Side-chain substitutions in a nanobody directed at a Frankiaceae nuclear transport factor 2 family protein

A methionine at the end of a helix, flanked by loops bearing proline and tryptophan, marks the binding site on the target, a nuclear transport factor 2 family protein from Frankiaceae. The binder is a nanobody of 113 residues.

Target sequence: MAVFHSAATAAAGTGTDQLVHRLLAAVGGGNWDELSEILHPEFTITEPRSLPWGGVHIGIGSYITLMTAIVGMFDLDFRTEWLLRQGDRMILRATVTFTDRATGNNVAMPTVELFTISGGLLRASEVYFADTAALLALLPSAG

Starting nanobody sequence: QVQLVESGGGLVQPGRSLRLSCAASGYLIPFLHFAWYRQAPGKQRELVASIDYRGRTDYADSVKGRFTISRDNGKNTVYLQMNSLKPEDTAVYYCNVRYSNYWGQGTQVTVSS

All structures and binding effects here are model predictions, and experiments might show otherwise. Residues are numbered sequentially along each chain, not by an antibody scheme. Each design is made from, and compared with, the best so far, called the incumbent.

The first design changes V to T at position 97 and N to K at position 101, both in the third binding loop, CDR3. Of the two, the starting nanobody and this variant, the better predicted binder is by far the starting nanobody. There, V97 grazes target T68, while N101 rests against target W32 and hydrogen-bonds to target D33. The variant cannot be placed reliably on the target, so its contacts offer no explanation. Neither substitution is kept.

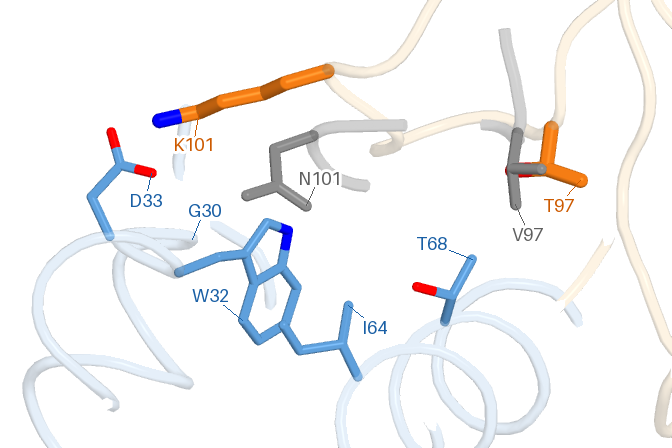
V to T at position 97 and N to K at position 101 are shown with old side chains in gray, new ones in orange, and target residues, including W32, D33 and T68, in blue. Here and below, any dashes link polar atoms that lie close in one sampled model; the text counts only contacts that most of the models share.

With Y to G at position 99, in CDR3, the binder is expected to fall far short of the incumbent. The tyrosine lies against target T68, V71 and G72, and its backbone hydrogen-bonds to target W32. Glycine only brushes target W32 and T68, and binder I29 and H33 also lose contacts with the helix. Removing the ring probably costs buried surface and loosens the loop. Tyrosine stays.

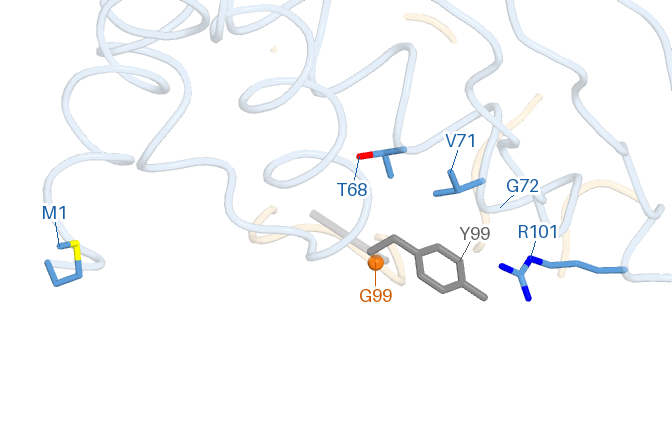
Y to G at position 99 is shown with target T68, V71, G72 and R101.

Introducing Y to H at position 27, in CDR1, increases predicted affinity. The tyrosine hydrogen-bonds to target H57 and touches target S62 and T65, whereas histidine keeps the bond and settles against H57 itself. Binder L28 now meets target T65 and L66, binder I29 leaves the helix, and binder L32 shifts from target T65 to A69. The smaller polar ring may let the whole loop seat better. This design becomes the incumbent.

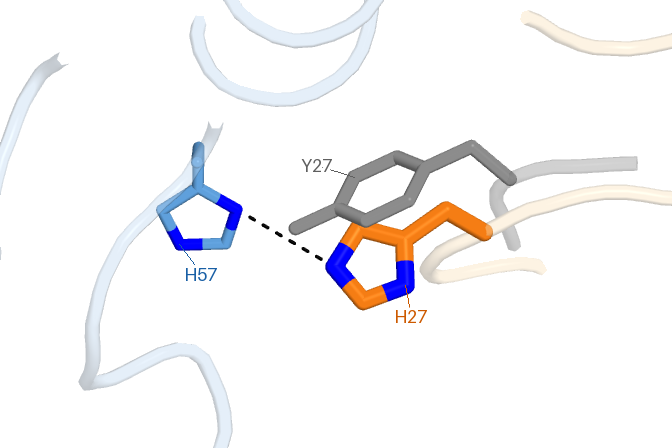
Y to H at position 27 is shown beside target H57, with the old binder superimposed on the new pose.

The prediction for H to F at position 27, together with R to K at position 56 in CDR2, is much weaker binding. Phenylalanine still touches target H57 but cannot hydrogen-bond to it. The arginine bonds to the backbone of target R101 and A102, whereas lysine scarcely reaches A102. Either loss of polar contact could be responsible, and the incumbent stands.

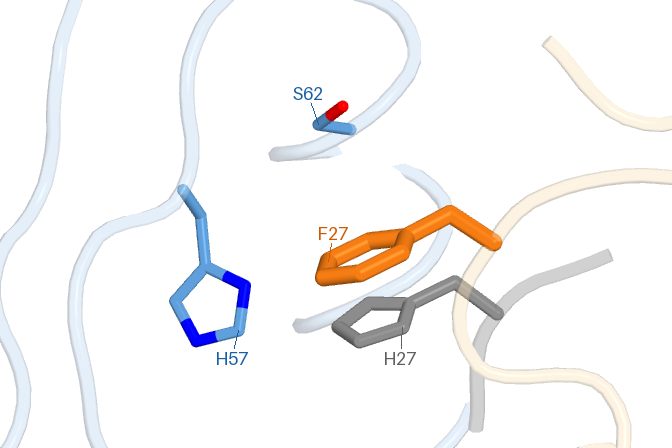
H to F at position 27 is shown with target H57 and S62.

Between the incumbent and a design with D to S at position 52 and Y to M at position 99, the predictions strongly favor the incumbent. Binder D52, in CDR2, has only marginal contact with target A102, and serine has no lasting contact. In the incumbent's pose, binder Y99 now spans target V71, G72 and R101 and hydrogen-bonds to that arginine. Methionine retains only V71, and binder Y53 loses its bond to target D100. The missing ring is a plausible cause, although the substitutions are not separated.

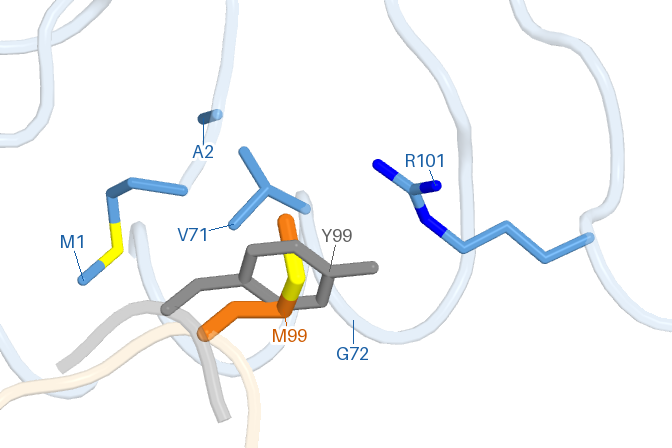
Y to M at position 99 is shown with target V71, G72 and R101.

As long as F to L at position 31 and H to R at position 33 are both included, the binder is predicted to outbind the incumbent. In CDR1, the phenylalanine touches target P52 and M73, and leucine adds target W53, suggesting a better fit to this nonpolar patch. Arginine lies against target G72, which the histidine by now only skims. Binder H27 and L32 gain helix contacts, while CDR2 gives up hydrogen bonds to target D100, A102 and L138. The credit belongs to the pair, and both are carried forward.

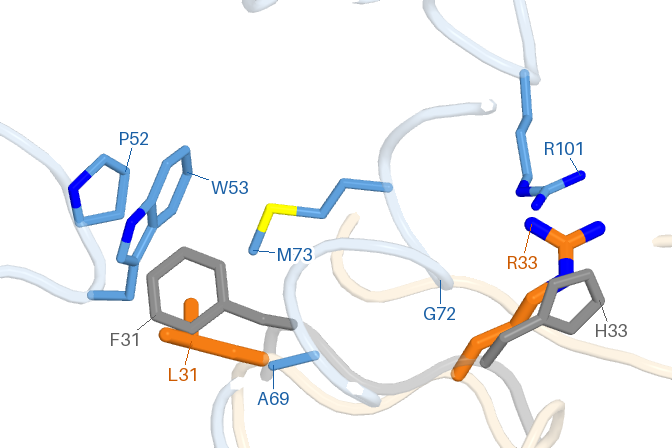
F to L at position 31 and H to R at position 33 are shown with target P52, W53, G72 and M73.

Introducing R to T at position 33 leaves predicted affinity about unchanged. Threonine trades the arginine's packing against target G72 for a hydrogen bond to its backbone, and binder Q1 loses touch with target G61. A glycine leaves its backbone accessible, which may explain why quite different polar side chains serve here. The incumbent keeps arginine.

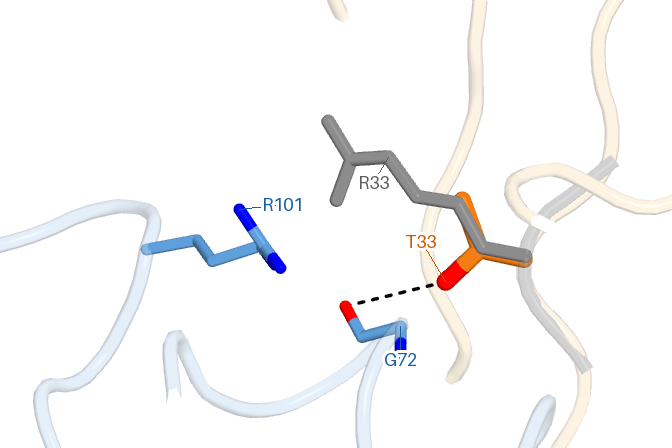
R to T at position 33 is shown with target G72 and R101.

The expectation is that L to Y at position 28, in CDR1, greatly weakens binding. Tyrosine preserves the leucine's contacts with target H57, T65 and L66 and adds a hydrogen bond to H57. However, binder H27 loses its own bond to that histidine and its contact with target S62. The larger side chain appears to compete with its neighbor, so a new hydrogen bond need not be a net gain. Leucine stays.

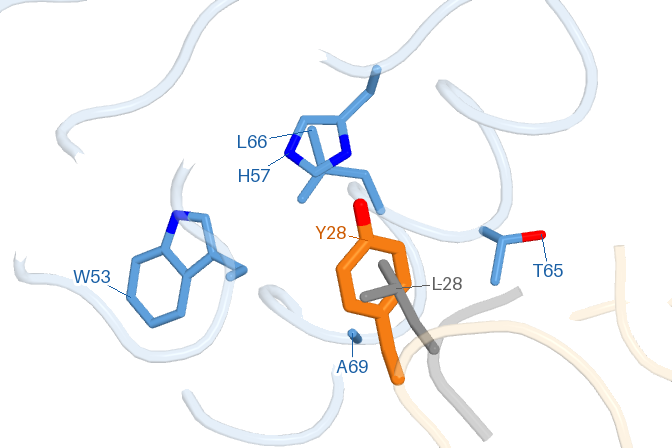
L to Y at position 28 is shown with target H57, T65 and L66.

Of the incumbent and the variant with Y to V at position 53, in CDR2, neither is clearly the better predicted binder. Both side chains touch target M73. With valine, binder R54 gains a hydrogen bond to the backbone of target L138, and binder R56 forms a salt bridge with target D100. The ring seems dispensable, or these gains offset its removal. The incumbent is retained.

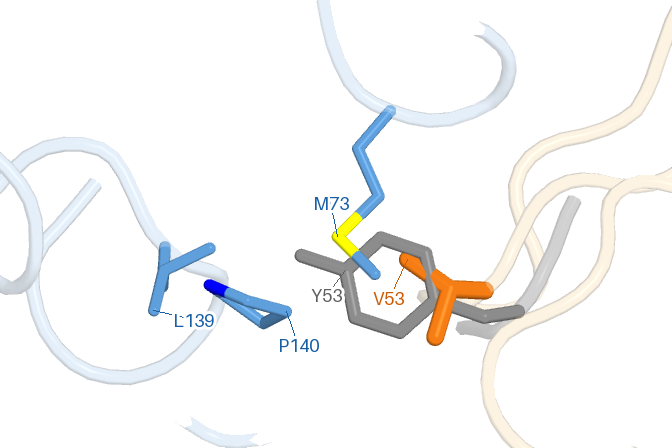
Y to V at position 53 is shown with target M73, L139 and P140.

With L to Q at position 28 and S to N at position 100, the binder is predicted to underperform the incumbent by a wide margin. Glutamine hydrogen-bonds to target H57 but keeps the leucine's packing only at target L66. In CDR3, the serine sits against target T68, and asparagine adds a bond to it and a contact with target W32, while binder Y102 loses its packing against target T65. The added polar contacts apparently fail to repay the lost packing, and both substitutions are dropped.

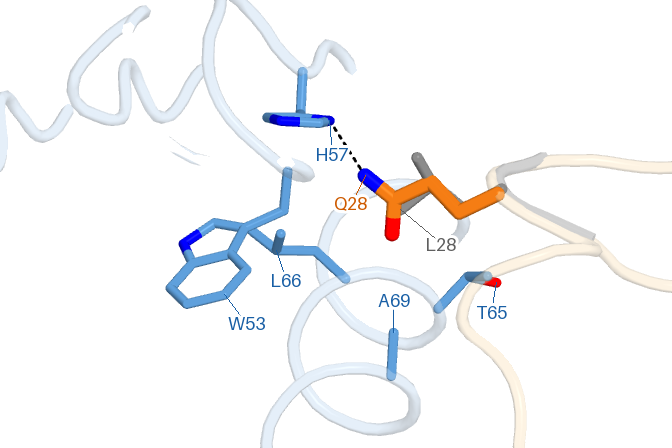
L to Q at position 28 is shown with target H57, T65 and L66.

Introducing Y to I at position 99 decreases computed affinity. Isoleucine holds target V71 but loses target G72 and R101, including the hydrogen bond, and binder L32 slips from target T65. Hydrophobicity alone seems a poor replacement for the reach and hydroxyl of tyrosine, which is retained.

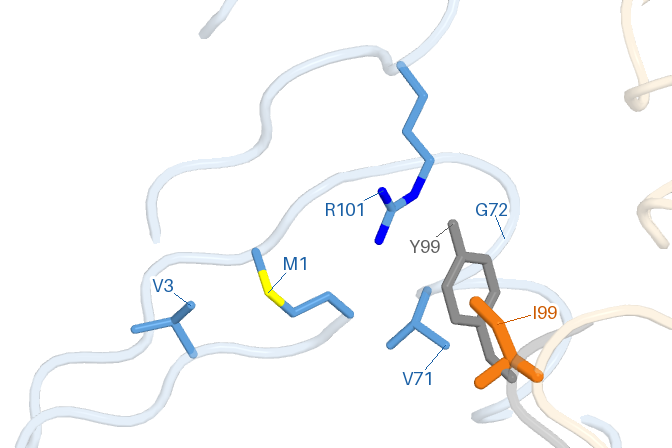
Y to I at position 99 is shown with target V71, G72 and R101.

The prediction is that L to H at position 32, combined with Y to M at position 99, weakens binding sharply. In CDR1, histidine keeps the leucine's contacts with target T65 and A69 and adds target T68. Methionine again reaches only target V71. Binder L28 loses target T65, though binder R56 gains a salt bridge with target D100. Both the polar ring on the helix and the missing tyrosine may contribute, and neither substitution is kept.

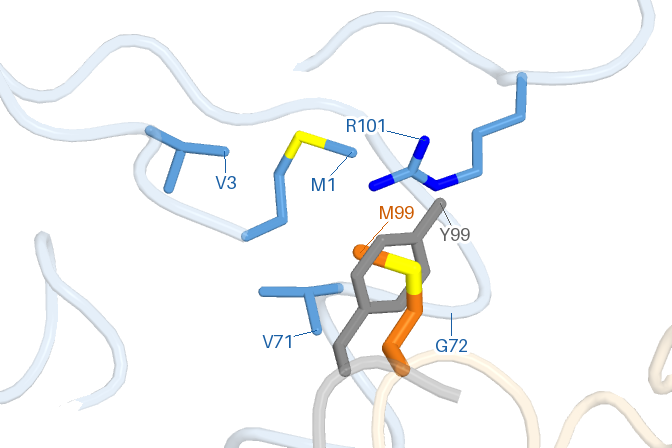
Y to M at position 99 is shown with target V3, V71, G72 and R101.

Between the incumbent and the design with S to T at position 100, the better modelled binder is the incumbent, by a large margin. Both residues contact target T68, but with threonine binder Y102 no longer rests on target T65, as also happens in the asparagine design. Anything larger than serine may crowd this part of CDR3, although the contacts hardly explain so large an effect from an added methyl group.

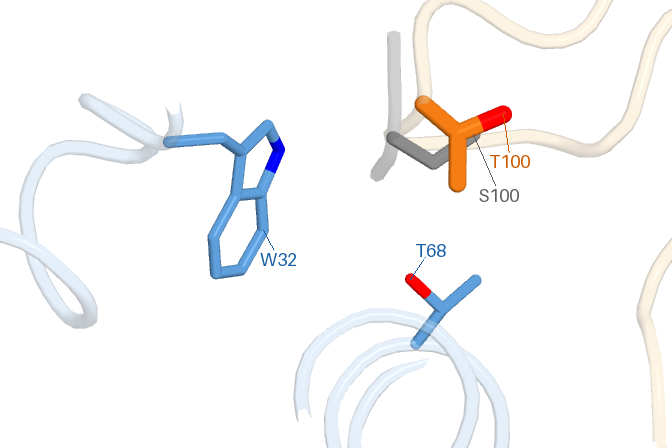
S to T at position 100 is shown with target W32 and T68.

As long as it carries Y to E at position 99, the binder is expected to trail the incumbent. Glutamate could in principle pair with target R101, but it touches only target V71, and binder H27 loses contact with target S62 and T65. A complementary charge apparently cannot replace a ring lying across target G72 and R101. The incumbent is unchanged.

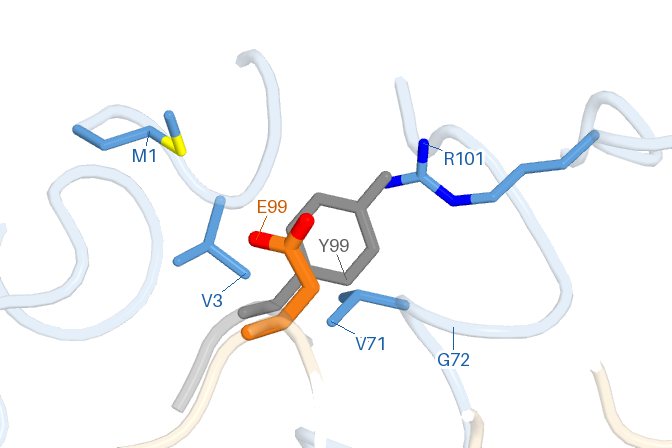
Y to E at position 99 is shown with target V71, G72 and R101.

Introducing Y to F at position 53 and R to K at position 56 raises predicted affinity. Phenylalanine keeps the tyrosine's contact with target M73 and adds target L139, while lysine touches target A102 as the arginine does. A ring without a hydroxyl plausibly suits these nonpolar neighbors, but neither substitution is tested alone. Lysine, earlier part of an unfavorable pair, is at least tolerated in this setting. Both enter the incumbent.

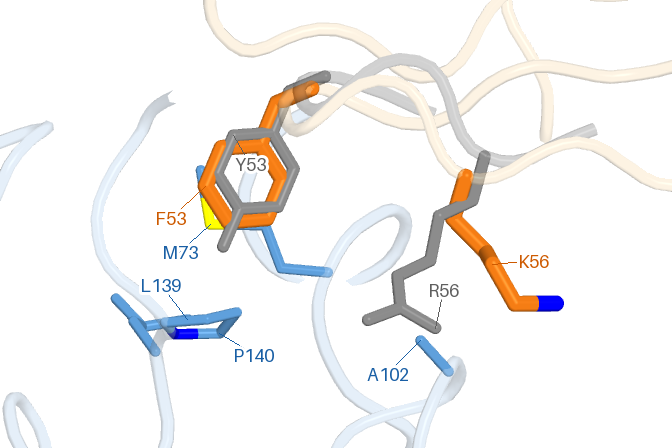
Y to F at position 53 and R to K at position 56 are shown with target M73, A102, L139 and P140.

The expectation for L to H at position 32 with Y to T at position 102 is far weaker binding. Histidine again adds target T68 to the leucine's contacts. In CDR3, the tyrosine lies against target T65 and hydrogen-bonds to it, whereas the short threonine makes no persistent contact. Binder L28 also loses target H57. Lost reach toward the helix is a likely cost, though the histidine may share the blame, and both are rejected.

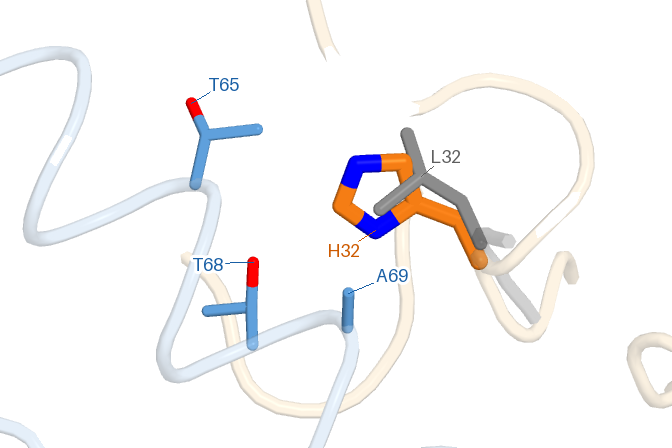
L to H at position 32 is shown with target T65, T68 and A69.

The best design overall thus carries Y to H at position 27, F to L at position 31, H to R at position 33, Y to F at position 53 and R to K at position 56. It is predicted to bind far better than the starting nanobody, and its interface is modelled with confidence.

Final nanobody sequence: QVQLVESGGGLVQPGRSLRLSCAASGHLIPLLRFAWYRQAPGKQRELVASIDFRGKTDYADSVKGRFTISRDNGKNTVYLQMNSLKPEDTAVYYCNVRYSNYWGQGTQVTVSS

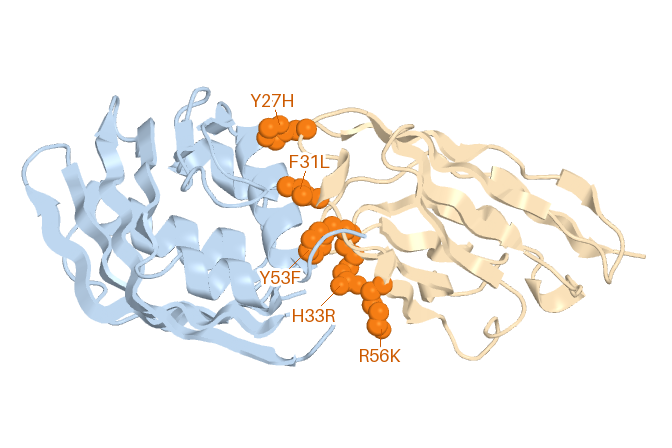
The whole final complex is shown with the target in pale blue, the binder in pale orange, and side chains that differ from the start as orange spheres.

Against this target, the predictions favor a CDR1 with a compact hydrogen-bonding ring at position 27, facing target H57, and leucines at positions 28, 31 and 32, covering the helix and the target patch of P52, W53 and M73. Position 33 accepts arginine or threonine beside target G72. In CDR2, they favor phenylalanine at position 53, against target M73 and L139, paired with lysine at position 56. Binder R54 forms a salt bridge with target D100, but its importance is untested.

In CDR3, the predictions favor tyrosine at position 99 to span target V71, G72 and R101, a small serine at position 100 beside target T68, and probably tyrosine at position 102 to reach target T65. They disfavor replacing the ring at position 99, enlarging position 100, and putting a bulky ring at position 28. On the weaker evidence of paired substitutions, they also disfavor phenylalanine at position 27 and polar residues at positions 28 and 32. An added hydrogen bond tends not to help predicted binding when neighboring residues lose their contacts in exchange.